# Designing a minibinder against a Dorea protein

The target was a prolyl-tRNA synthetase associated domain-containing protein from Dorea, possibly represented here by just one domain.

Target sequence: MNVYHGRPEQMSGRSEREQKVYEFLDLLGIDYERADHEAAATIEACKEIDQALGVSMCKNLFLCNRRKTEYYLLLLPGEKPLRTKELSAQIPTTRLSFASGEDMEEYLHVTPGSATVLALLFDTDQKVKLLVDEELLREDYIGCHPCVNTSSLKIQNEDLFGKILKALNRDFIVVHLSGGEADGEKTKIRGER

Starting binder, a helical miniprotein of 63 residues: MLEELRRRYRPLAEAVEKRLRELSAVGSRERQAELLRAARVVFGDMDALSGMIDALEAEARNQ

The site on the target comprised the helical residues Lys20, Glu23, Phe24, Asp26, Leu27, Leu28, Leu121, Lys166 and Ala167, and the loop residues Arg7, Gly29, Thr124, Asp125, Gln126 and Asn169.

All structures and binding effects described here were predicted, and none was measured experimentally. Every change was made in the binder and compared with the current lead, the best design up to that point. The starting binder could not be placed on the target with confidence.

## Helix 1 and helix 3

The first design, p.Val16Ile, was a probable improvement in predicted binding. The binder now adopted a defined pose, with Ile16 of helix 1 resting against target Leu27. Isoleucine is one carbon larger than valine, and the extra reach may have made a better hydrophobic contact. This design became the current lead.

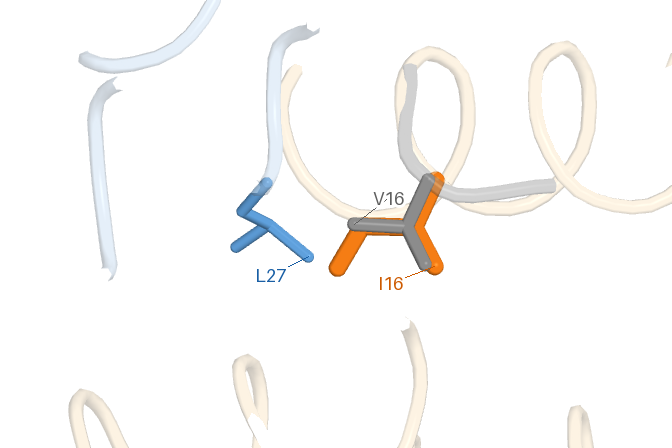
The p.Val16Ile change beside target Leu27, with the old side chain in gray, the new one in orange and the target in blue. In every panel, a dashed line is a polar contact in that particular model; the text follows the consensus of the predictions, so the two can differ.

The predicted outcome of p.Glu59Ala was no real change in binding. Neither glutamate nor alanine at this helix 3 position made a stable contact with the target, so the lost charge apparently mattered little. The change was not kept.

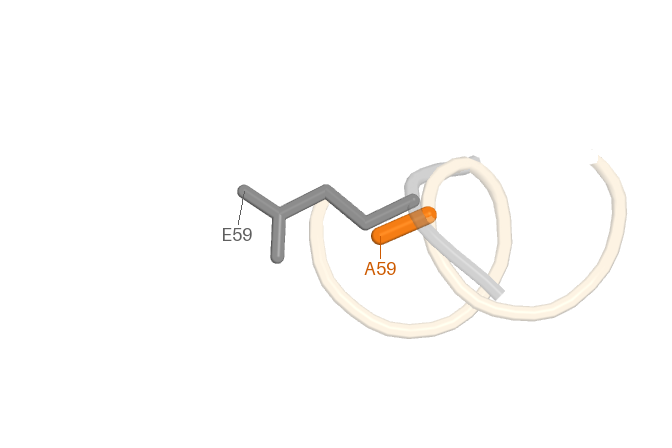
The p.Glu59Ala change, with no target residue near enough to draw.

With p.Pro11Ser applied, predicted binding was greatly reduced. Pro11 in helix 1 had lain against target Ala167 and Asn169, whereas the serine variant had no reliable placement. A small polar side chain probably could not replace the ring's nonpolar surface or its constraint on the backbone. Proline stayed.

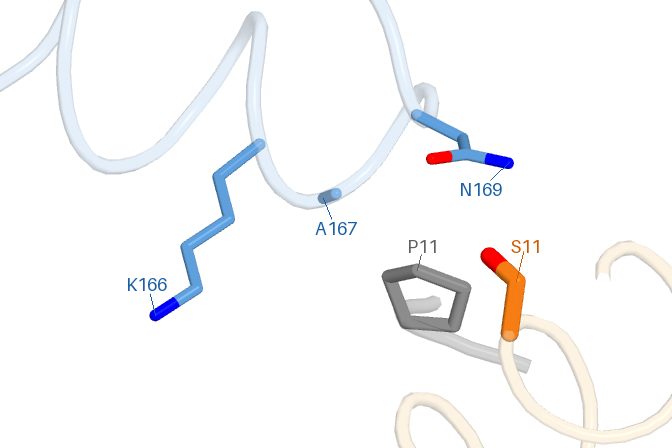
The p.Pro11Ser variant laid onto the earlier pose, near target Lys166, Ala167 and Asn169.

The p.Ala15Val variant was expected to bind more tightly than the current lead. Ala15 in helix 1 had only grazed target Leu28, but valine packed against it, plausibly because its added methyl groups closed a gap. Binder Arg19 also gained a contact with target Leu27. The change was carried forward.

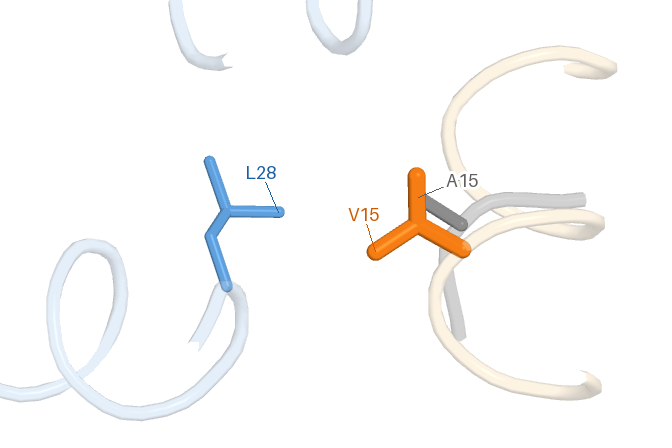
The p.Ala15Val change beside target Leu28.

The next design revisited p.Glu59Ala, which tended to leave modelled binding alone. Position 59 again formed no lasting target contact with either side chain, and glutamate was retained.

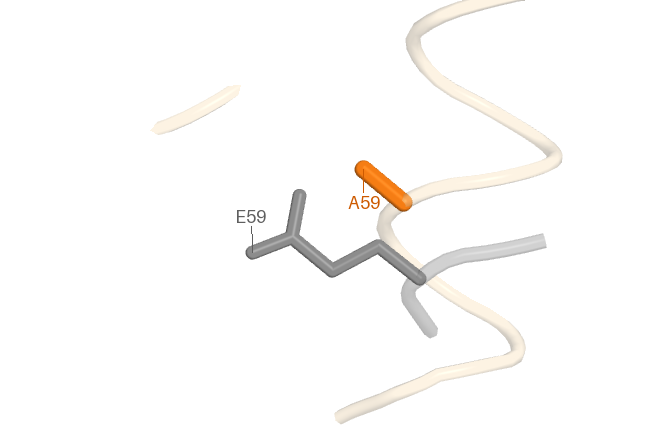
The p.Glu59Ala change in this background, with no target residue within drawing range.

Next to the current lead, the p.Asp47Pro variant was predicted to bind better. Neither residue engaged the target steadily, although binder Tyr9 gained a hydrogen bond to the backbone of target Thr124. Position 47 began helix 3, where proline is often well tolerated, so a stiffer turn may have helped indirectly. This design took the lead.

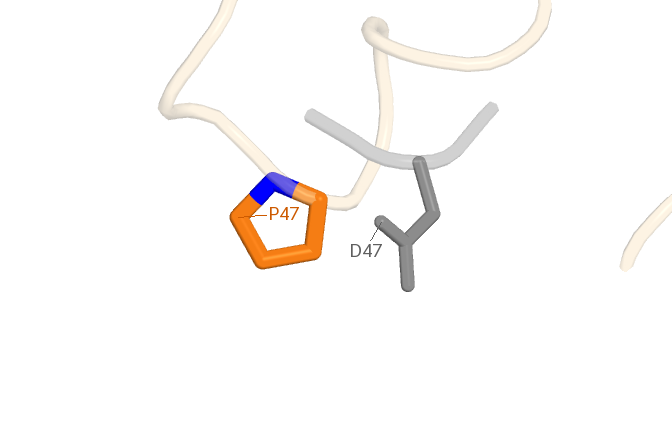
The p.Asp47Pro change, with no target residue close enough to show.

## The contact face and the surrounding scaffold

Combining p.Arg8Thr and p.Ile16Ala, both in helix 1, gave a severe impairment in predicted binding. Binder Arg8 had hydrogen-bonded to the backbone of target Thr124 and leaned on target Gln126, while its own backbone bonded to target Asn169. Binder Ile16 had covered target Leu27. With both side chains shortened, the model no longer found a convincing pose. Either loss could have been responsible, and both changes were discarded.

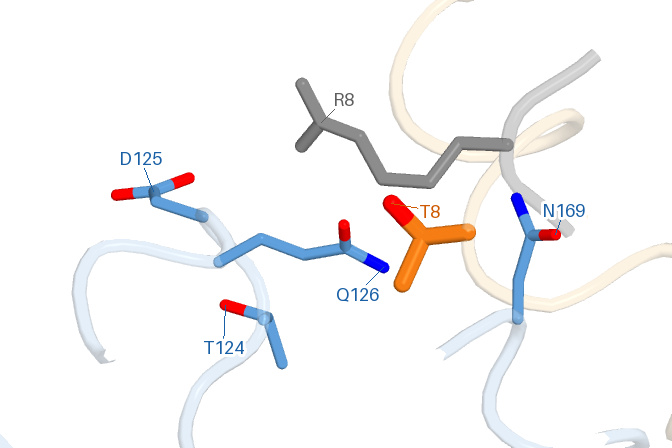
The p.Arg8Thr change near target Thr124, Asp125, Gln126 and Asn169.

The computed outcome of p.Ala38Met with p.Leu56Phe was a gain in binding. Ala38 in helix 2 had just brushed target Glu23 and Leu27, whereas the longer, flexible methionine settled against target Asp26 and Leu27. Binder Arg37 gained a salt bridge with target Glu23, though it also approached the like charge of target Arg7. Position 56 in helix 3 had no steady target contact before or after. Methionine offered the more direct explanation, but neither change was tested alone. Both were kept.

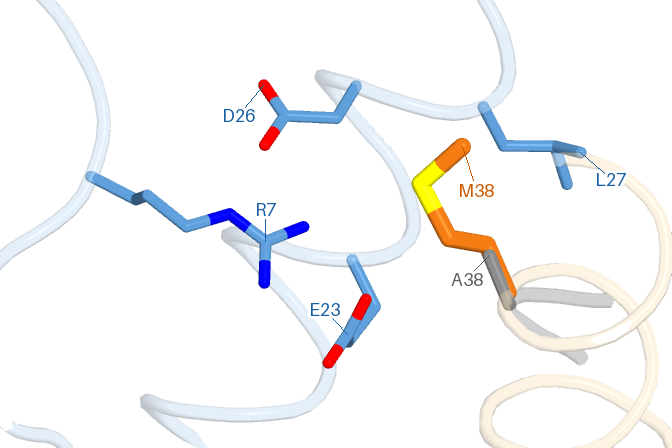
The p.Ala38Met change among target Arg7, Glu23, Asp26 and Leu27.

With p.Glu30Arg applied, predicted binding was essentially maintained. This helix 2 position had no persistent partner on the target in either form, which probably explained why reversing its charge mattered so little. The current lead stood.

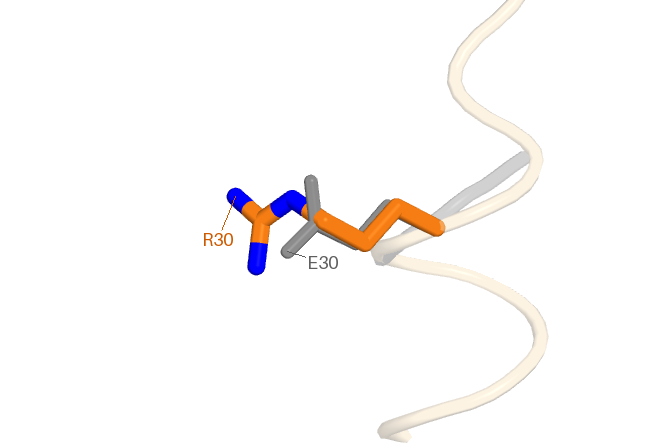
The p.Glu30Arg change, with no target residue near enough to appear.

A design carrying p.Tyr9Met, p.Pro11Met and p.Phe43Ile was expected to bind far less tightly than the current lead. Binder Tyr9 had hydrogen-bonded to the backbone of target Thr124, and binder Pro11 had met target Ala167 and Asn169. Phe43 in helix 2 had nestled among target Phe24, Leu27 and Leu121. The variant gave up a hydroxyl group, the proline ring and a broad aromatic surface at once, and its pose became uncertain. The effects could not be separated, and none of the changes was adopted.

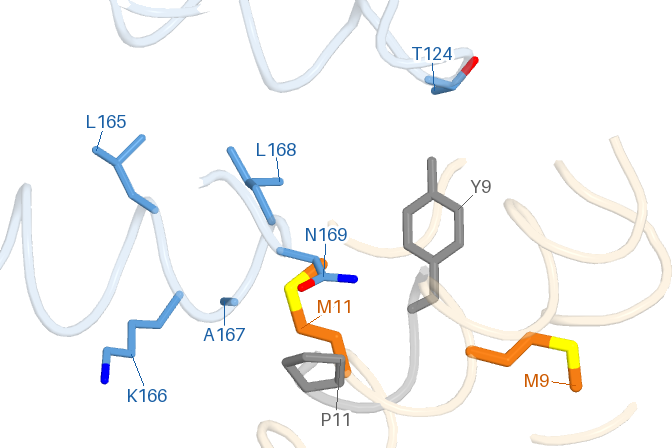
The p.Pro11Met and p.Tyr9Met changes laid onto the earlier pose, near target Thr124, Leu165, Lys166, Ala167, Leu168 and Asn169.

The next design combined p.Glu17Ala, p.Val26Arg and p.Ala60Val, which together improved modelled binding. Binder positions 17 and 26 lay in helix 1 and position 60 in helix 3, and none touched the target consistently before or after. The contacts did not explain the gain. All three changes entered the current lead.

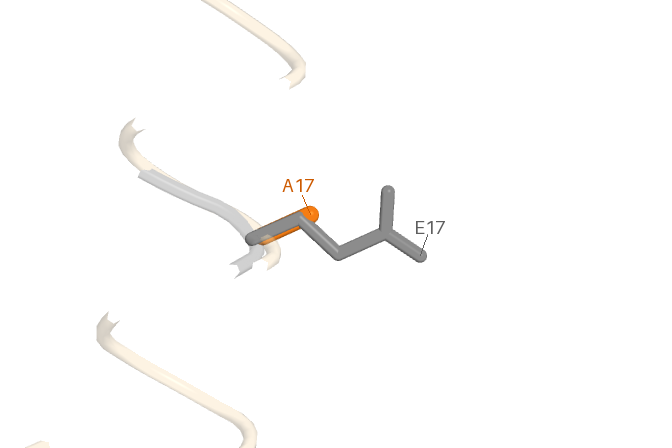
The p.Glu17Ala change, with no target residue close enough to draw.

## Helices 1 and 2 at the hydrophobic patch

Compared with the current lead, the p.Leu12Lys variant bound far worse in the prediction. Leu12 in helix 1 had packed against target Ala167, and their backbones had shared a hydrogen bond. Lysine has the same backbone groups, yet no dependable pose remained. The likely cause was a charged side chain in a position suited to a nonpolar one. Leucine was retained.

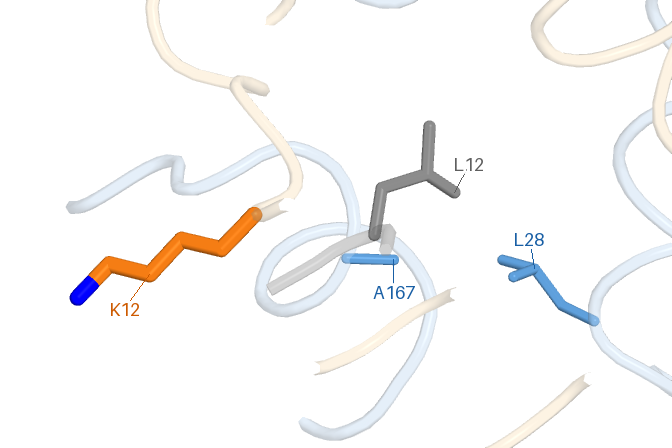
The p.Leu12Lys variant laid onto the earlier pose, near target Leu28 and Ala167.

For p.Val15Met, the prediction was a probable tie with the current lead. Binder Val15 had contacted target Leu28, while methionine reached target Lys163 and Ala167 instead, and binder Pro11 picked up target Lys166. One set of contacts seemed to compensate for the other, suggesting that position 15 could use more than one nonpolar side chain larger than alanine. Valine stayed.

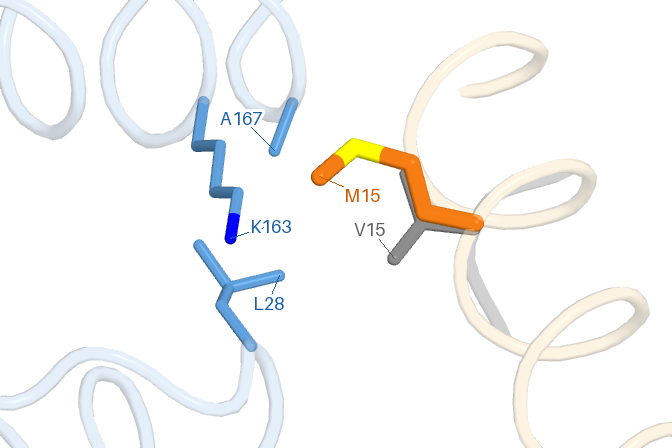
The p.Val15Met change among target Leu28, Lys163 and Ala167.

The predicted outcome of p.Ala39Trp was a loss of binding. Both residues at this helix 2 position packed against target Leu27, so the much larger side chain found no new partner. The contacts did not establish a cause, though the indole ring may have crowded a snug fit. Alanine was kept.

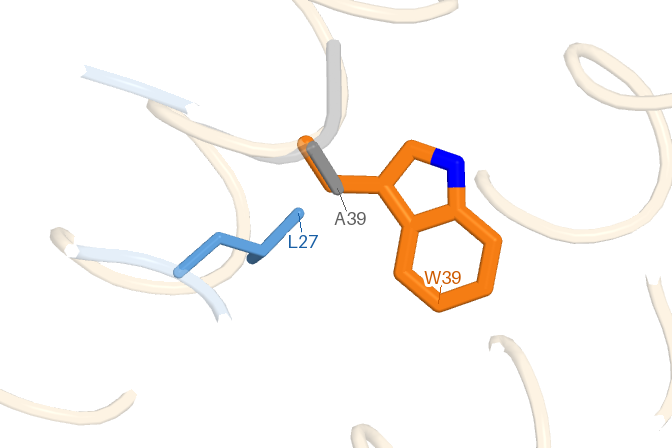
The p.Ala39Trp change beside target Leu27.

With p.Leu12Lys, p.Phe43Tyr and p.Pro47Asp applied, predicted binding was sharply reduced. The binder could no longer be positioned reliably. Its Leu12 had engaged target Ala167, its Phe43 had met target Phe24, Leu27 and Leu121, and its Pro47 had made no steady target contact. Lysine at position 12 had already caused a comparable loss alone, and aspartate reversed an earlier gain. The design therefore revealed little about whether position 43 could accept a hydroxyl group. It was set aside.

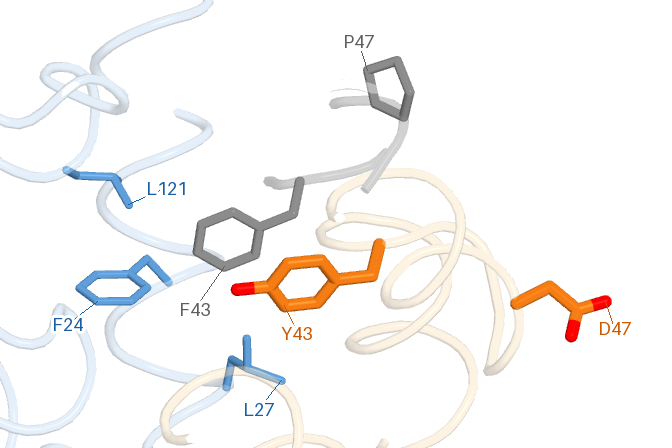
The p.Phe43Tyr and p.Pro47Asp changes laid onto the earlier pose, with target Phe24, Leu27 and Leu121.

## The interface as a whole

The best design carried p.Ala15Val, p.Val16Ile, p.Glu17Ala, p.Val26Arg, p.Ala38Met, p.Asp47Pro, p.Leu56Phe and p.Ala60Val. It was predicted to bind far better than the starting binder, with a confidently modelled interface.

Final sequence: MLEELRRRYRPLAEVIAKRLRELSARGSRERQAELLRMARVVFGDMPALSGMIDAFEAEVRNQ

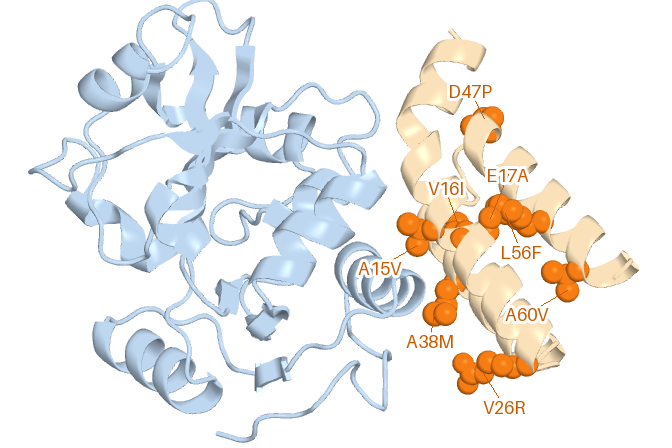
The whole final complex, with the target in pale blue, the binder in pale orange and side chains that differ from the start as orange spheres.

The predictions favored a nonpolar face formed by helices 1 and 2 and centered on target Leu27. Binder Ile16, Leu35, Met38, Ala39 and Phe43 surrounded that leucine, while Val42 and Phe43 covered target Phe24 and Leu121. Position 15 did well with valine or methionine, whereas position 39 preferred alanine to tryptophan. At target Ala167, the models favored proline at binder position 11 and leucine at position 12.

Polar contacts bordered this patch. Binder Arg8 bonded to target Thr124 and Asn169, and binder Arg19 to the backbones of target Asp26 and Leu27. Binder Arg37 and Asp45 formed salt bridges with target Glu23 and Lys20, respectively. None of these binder residues was changed alone, so their individual value remained uncertain.

Away from the contact face, the predictions favored proline at the start of helix 3 and were indifferent to the charge changes tried at positions 30 and 59. They argued against serine at position 11, lysine at position 12, tryptophan at position 39, and shortening Arg8 and Ile16 together.